User: How does this nanobody sit on its target, methionine--tRNA ligase?

Target: MPEEYISIDEFMKVDLRIGYVKEAERIPGSNKLIKLIVDLGELGERQLVAGLGLWYSPEDLKNKYIVVVANLKPKKFRGYISQGMLLAADNEDGVPVLLTVEKPVKPGSKVR

Starting design: DVQLVESGGGLVQAGGSLRLSCAASGFTFSDYPMYWGRQAPGKGREWVSYIGKKTIYTAYAKSVKGRFTISRDNAKNTLYLQMNNLKPEDTALYYCARAEWWSLDEDYWGQGTQVTVSS

Modelled complex:
């Protein structure tokens, strides 16, 4: 049973976009944090911080399309500002699996 | 409160073996992936190995692959690291941690257990 229903208007408050990962590098001093430079088209390039480093290398993440929450308040992690959040699903082992697009779309494309 | 207590470290000759344990409490151990890291003197923390919550996936840093084996016993809330063919460069403080990919806060980790490998 669903935990709690939300309205379509509540869902539409979340600004979901497709980003294209242009750069990725590990954040010094952290086992899991990776800094990403993400092309979000008309929204510009953004820096994201993601906790995927135990499962993904920077090389695994570069040149990928990802789903980004684009309207989160910026927050700093270990001195690096994160201007959004990528989405992933947990698999049965608790390992994150990135969400992406089946076919390429322009960076910054809306997700509904 | 989350608690992770590492044990099993010590002094060992090169080529020897040790088995580290990490006793977990204050959370549902079986719901979380876990990992081992280490910190050599004067160096930053280095990832060593991780294990998924159902032990489907394991991974190892290149420097330890083939020599170290991560395992877990969810019934005993305990994480293990079997270390074989130890080398002086494995000398470090070893710590376990609970992995949370979706939280960007630093993972919780214990005080660690010292492993010293003499030539």
């Amino acid at each position: 049973m669903p935990e709690e229903y939300i309205s379509i208007d509540e869902f539409m408050k979340v600004d979901l976009r497709i980003g294209y990962v242009k750069e990725a590098e590990r954040i010094p001093g952290s086992n899991k944090l990776i800094k990403l430079i993400v092309d979000l088209g008309e929204l510009g390039e953004r820096q994201l911080v993601a906790g995927l480093g135990l499962w993904y290398s920077p090389e695994d993440l570069k040149n990928k399309y990802i789903v980004v929450v684009a309207n989160l308040k910026p927050k700093k992690f270990r001195g690096y500002i994160s201007q959004g959040m990528l989405l992933a699903a947990d698999n049965e082992d608790g390992v994150p699996v990135l969400l992406t697009v089946e076919k390429p779309v322009k960076p910054g494309s809306k997700v509904r | 409160d989350v608690q992770l207590v590492e044990s099993g470290g010590g002094l060992v000759q090169a080529g020897g073996s040790l088995r580290l344990s990490c006793a977990a409490s204050g959370f549902t151990f079986s719901d979380y992936p876990m990992y081992w890291g280490r910190q050599a003197p004067g160096k930053g923390r280095e990832w060593v190995s991780y294990i998924g919550k159902k032990t489907i996936y394991t991974a190892y840093a290149k420097s330890v692959k083939g020599r170290f084996t991560i395992s877990r016993d969810n019934a005993k809330n305990t994480l293990y690291l079997q270390m074989n063919n130890l080398k002086p460069e494995d000398t470090a403080l070893y710590y376990c941690a609970r992995a949370e990919w979706w939280s960007l806060d630093e993972d919780y980790w214990g005080q660690g257990t010292q492993v010293t490998v003499s030539s």

Expert: The binder's CDR3 lays Trp101 against target Leu52, Trp55, Ala88 and Pro96, and forms salt bridges with target Lys32 and Arg78. Its CDR2 backbone hydrogen-bonds to target Asp93, while CDR1 touches target Leu54 and Gly94. Numbering is sequential along each chain rather than by an antibody scheme. All structures and binding effects here are computed, and none has been measured.

User: Is it correct that W101K outperforms the starting design?

Expert: No, it is predicted to do far worse. Binder Trp101 contacts a hydrophobic patch and hydrogen-bonds to target Asp90, whereas the lysine mutant has no reliable pose. A flexible, charged chain probably cannot replace that broad ring.

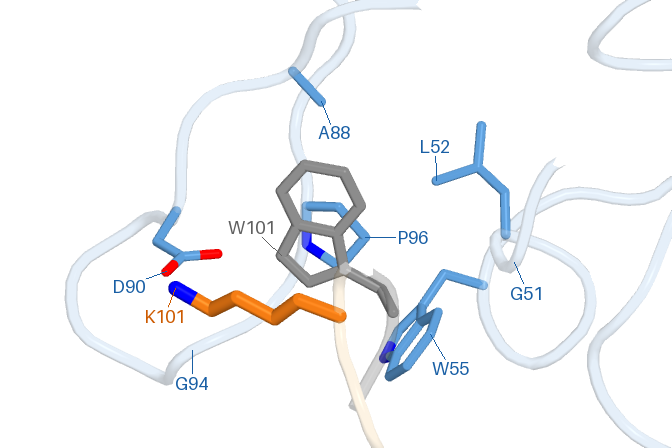
W101K laid onto the parent's pose near target Trp55 and Asp90, with the old side chain gray, the new one orange and target residues blue. In every panel, a dashed line is a polar contact in that particular model; only those that persist from model to model count as bonds in the text.

User: After S103N, does the nanobody bind more or less avidly?

Expert: Apparently neither; predicted binding is about the same. Either residue at this CDR3 position bonds to target Lys32 through its backbone, so the side chain seems to matter little.

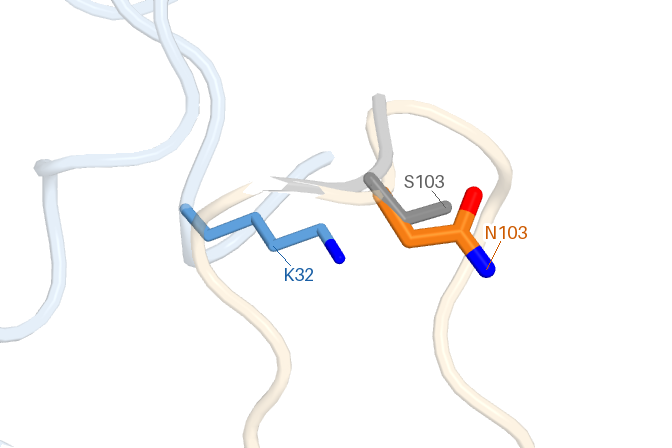
S103N beside target Lys32.

User: Would swapping the parent for the T55Y mutant improve binding?

Expert: No, it is predicted to be a lateral change. This CDR2 residue keeps its backbone hydrogen bond to target Asp93, and the ring adds no contact.

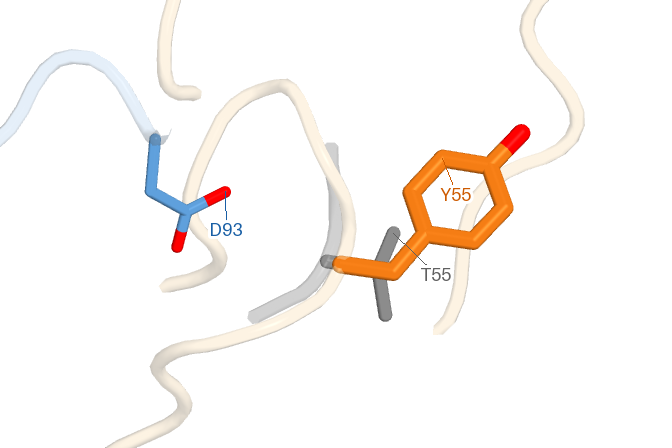
T55Y beside target Asp93.

User: Does P33L leave the target bound more firmly?

Expert: Yes, more firmly in the prediction, and this mutant becomes the parent. In CDR1, proline touches only target Gly94, while leucine also reaches Trp55 and Val95, plausibly burying more nonpolar surface.

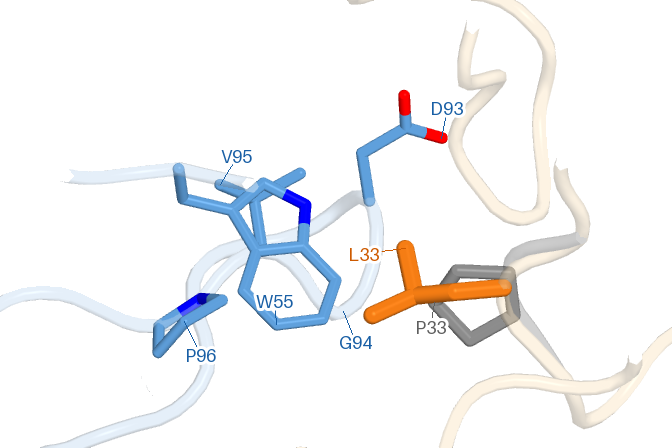
P33L with target Trp55, Gly94 and Val95.

User: Would W101Q help or hurt the interaction?

Expert: It is expected to hurt badly. Glutamine still touches target Trp55 and bonds to the Gly94 backbone, but gives up Leu52, Ala88, Pro96 and the Asp90 bond. The new polar contact apparently cannot repay that loss.

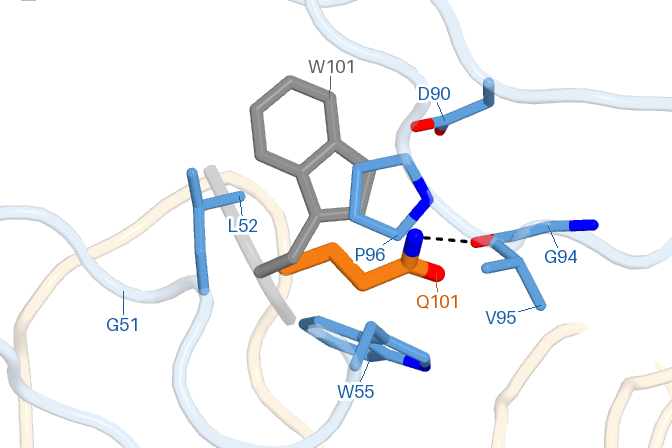
W101Q with target Leu52, Trp55, Asp90 and Gly94.

User: Is it fair to say G52R outperforms the parent?

Expert: No, its predicted binding is far weaker. Binder Gly52 in CDR2 only grazes target Asp93, and with arginine no dependable pose emerges. Despite the appealing opposite charge, there may be no room for it.

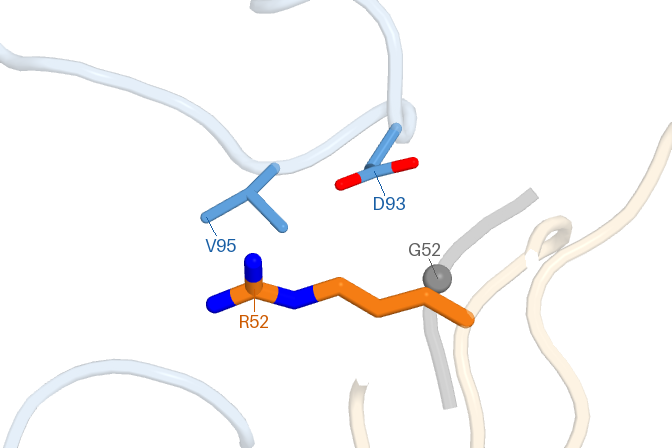
G52R near target Asp93 and Val95.

User: Is binding more or less avid after T55G?

Expert: More avid, the predictions suggest, so T55G is carried forward. The backbone bond to target Asp93 stays, and binder Tyr57 loses its contact with target Val95, neither of which explains the gain. Glycine may let the loop turn more easily than threonine or tyrosine does.

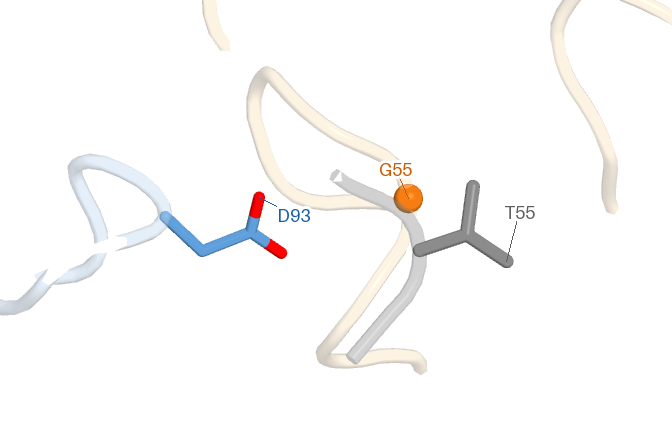
T55G beside target Asp93.

User: Would switching to A99G be an improvement?

Expert: No, a predicted setback. Binder Ala99 in CDR3 rests against target Trp55, and glycine makes no lasting contact, suggesting that even a methyl group is useful here.

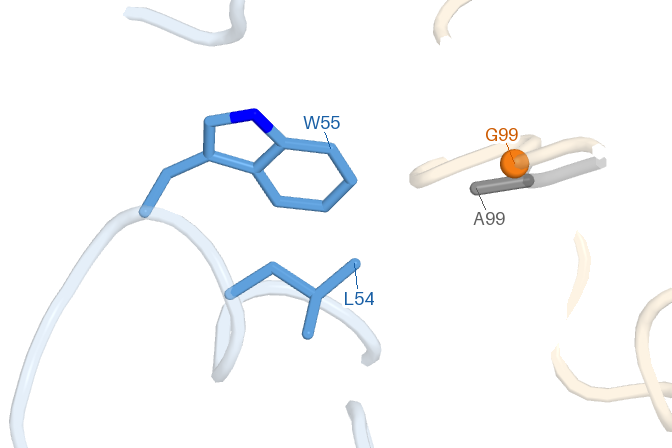
A99G near target Leu54 and Trp55.

User: Does G52I hold the target more firmly than the parent?

Expert: No, far less firmly, as modelled. The binder's glycine just brushes target Asp93 and Val95, and the isoleucine mutant cannot be placed with confidence. Since charged and nonpolar replacements both suffer, bulk or backbone geometry is the likely problem.

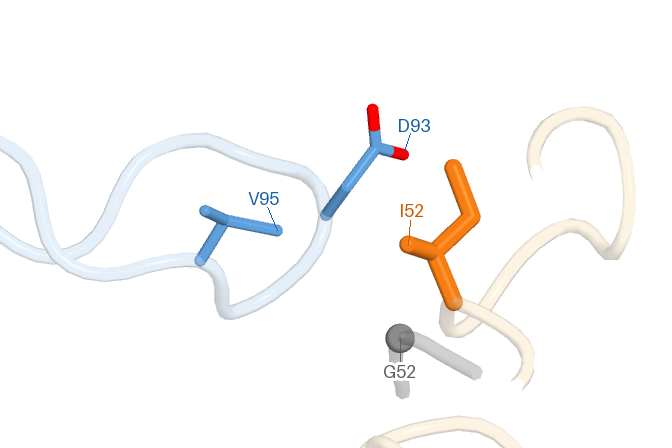
G52I near target Asp93 and Val95.

User: Does Y50G help or hurt?

Expert: Neither, really, by prediction. This CDR2 position loses its packing against target Trp55, and CDR3 sheds some contacts too. Binder framework residue Trp47 gains packing and a backbone hydrogen bond with target Asn31, which may compensate.

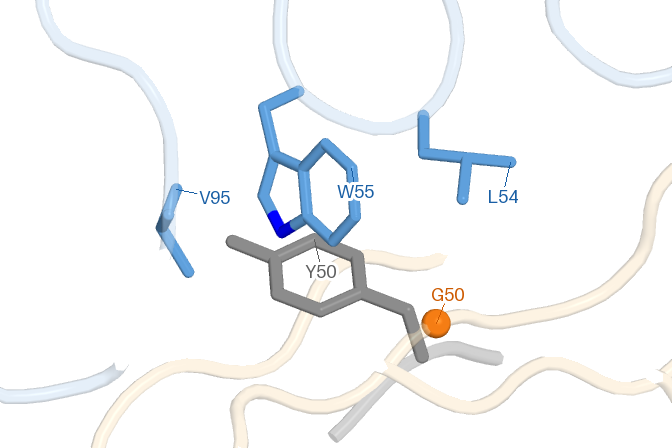
Y50G near target Leu54, Trp55 and Val95.

User: Is it correct that Y57F beats the parent?

Expert: No, predicted performance is on par. Both rings at this CDR2 position lie against target Asn91, Glu92 and Asp93, and the backbone bond to Asp93 remains, so the hydroxyl looks dispensable.

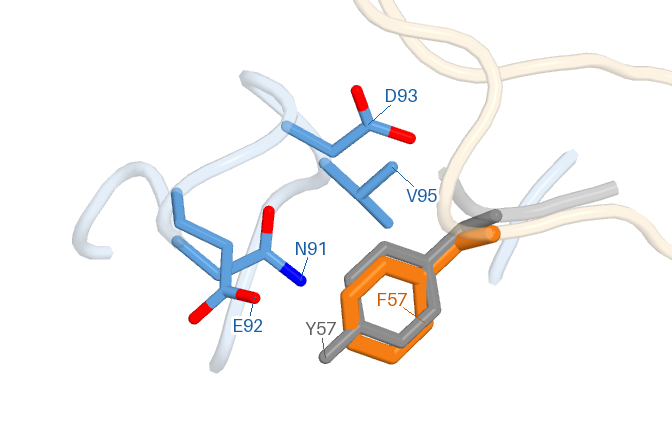
Y57F with target Asn91, Glu92 and Asp93.

User: With S103D, is the target bound more or less avidly?

Expert: Neither, it seems; computed binding looks unchanged. Aspartate keeps the backbone bond to target Lys32 without adding a salt bridge, while binder Asp105 loses its own bond to that lysine.

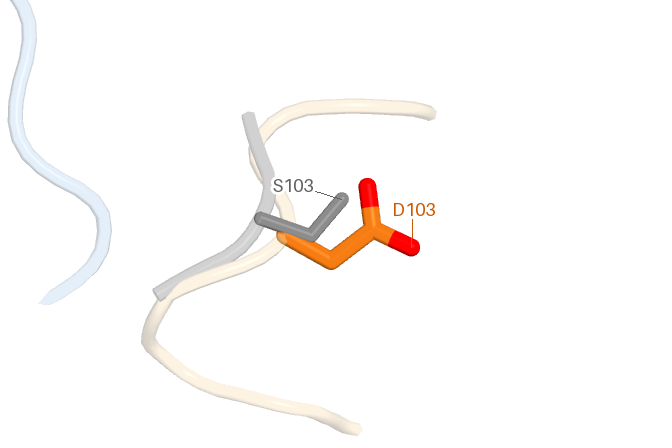
S103D, with no target residue close enough to be drawn.

User: Would replacing the parent with L33H improve matters?

Expert: No, the prediction is a large setback. The binder's histidine hydrogen-bonds to target Trp55 and the Gly94 backbone, but loses leucine's contact with Val95. Those bonds may not cover the cost of taking a polar ring out of water.

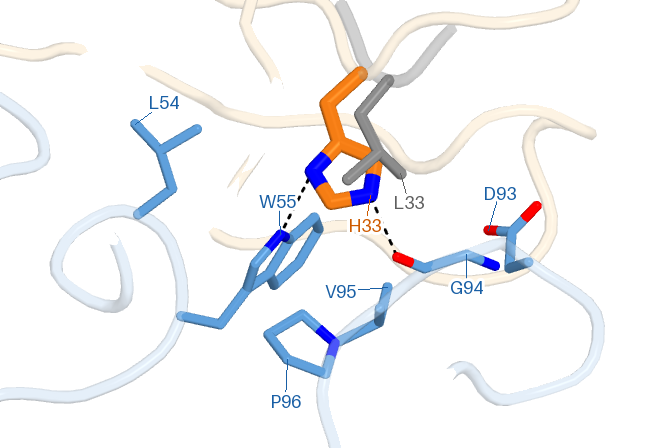
L33H with target Trp55, Gly94 and Val95.

User: Does A99V give a firmer hold?

Expert: Yes, a firmer one is predicted, and this mutant is the new parent. Valine keeps alanine's contact with target Trp55 and adds Leu54. The progression from glycine through alanine to valine suggests a benefit from filling this nonpolar space.

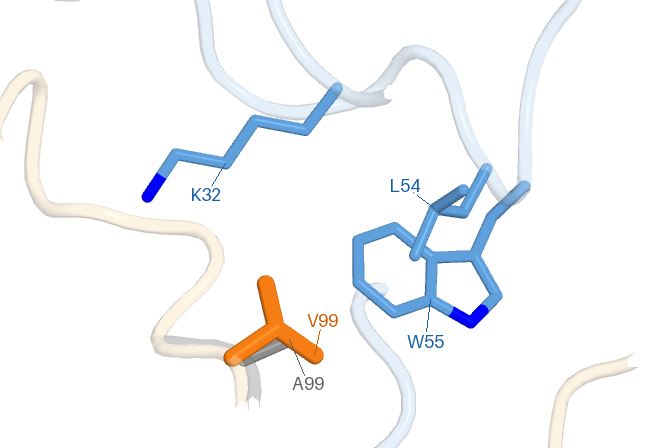
A99V with target Lys32, Leu54 and Trp55.

User: Would W101N help or hurt?

Expert: Hurt, and greatly, according to the model. Asparagine loses all of tryptophan's contacts and makes only a backbone bond to target Lys32. Binder Trp102 moves onto target Leu52, Trp55 and Ala88, but binder Glu100 and Ser103 lose their bonds to Lys32, so the rearranged loop seems a poor substitute.

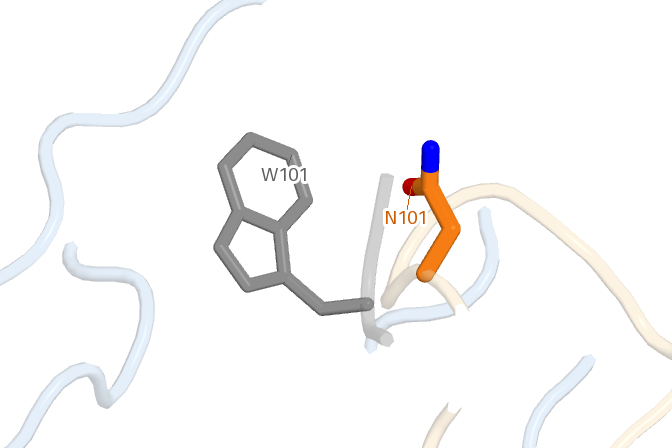
W101N, with the old binder laid onto the new pose and no target residue near enough to be drawn.

User: Is it accurate that Y57E outperforms the parent?

Expert: No, the two are predicted to be comparable. Glutamate trades packing against target Asn91, Glu92 and Asp93, plus a hydrogen bond to Glu92, for contact with Val95. The backbone bond to Asp93 survives and may be what matters here.

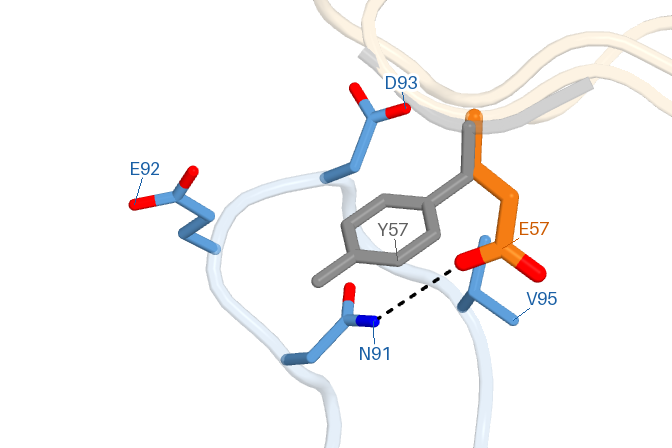
Y57E with target Asn91, Glu92, Asp93 and Val95.

User: After D107Q, is binding more or less avid?

Expert: Less avid, going by the prediction. Binder Asp107 in CDR3 forms a salt bridge with target Lys32. Neutral glutamine keeps the packing but loses the charge pairing, which probably explains the drop.

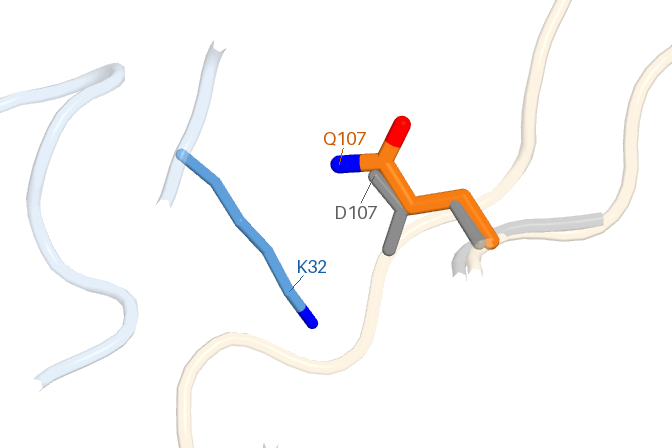
D107Q beside target Lys32.

User: Would exchanging the parent for D107Y improve binding?

Expert: No, a setback is expected. Tyrosine also touches target Lys32 without a salt bridge, and new CDR2 contacts apparently do not compensate. Both substitutions also cost binder Tyr35 and Tyr95 contacts with target Asn31, so charge may not be the whole explanation.

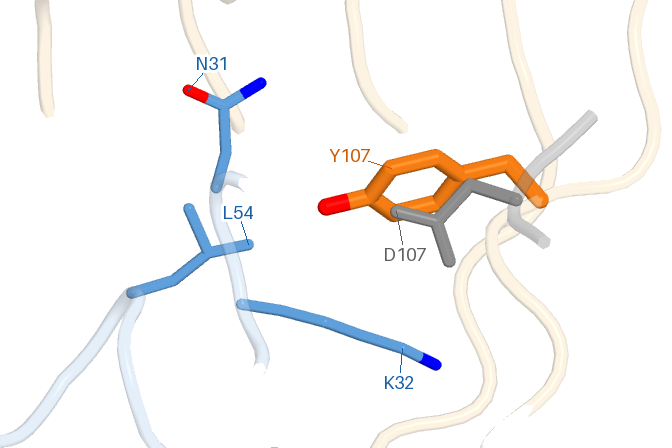
D107Y with target Asn31, Lys32 and Leu54.

User: Which design comes out best overall?

Expert: P33L+T55G+A99V, which has a confidently modelled interface and is predicted to bind far better than the start.

Final design: DVQLVESGGGLVQAGGSLRLSCAASGFTFSDYLMYWGRQAPGKGREWVSYIGKKGIYTAYAKSVKGRFTISRDNAKNTLYLQMNNLKPEDTALYYCARVEWWSLDEDYWGQGTQVTVSS

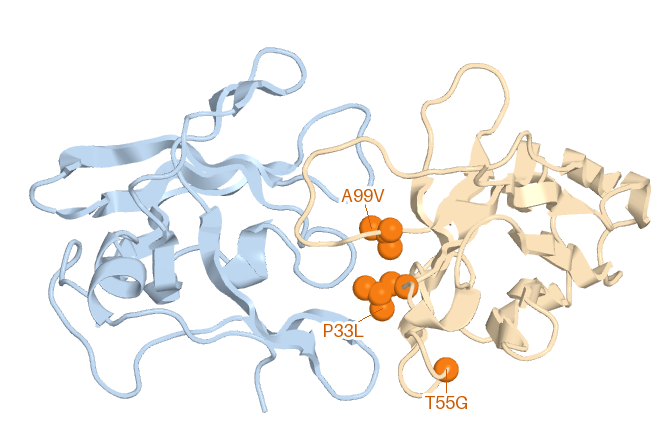
The final complex, with the target pale blue, the binder pale orange and the side chains that differ from the start as orange spheres.

User: What does this target want from a binder?

Expert: The predictions favor nonpolar packing around target Trp55, supplied by tryptophan at binder position 101, leucine at 33 and valine at 99. They also favor aspartate at binder 107 to pair with target Lys32, and glycines at binder 52 and 55, in the loop whose backbone holds target Asp93. Binder positions 50, 57 and 103 tolerate the substitutions tried, without gain. The changes to avoid on the binder are polar replacements at 33 or 101, bulk at 52, removing the side chain at 99 and losing the negative charge at 107.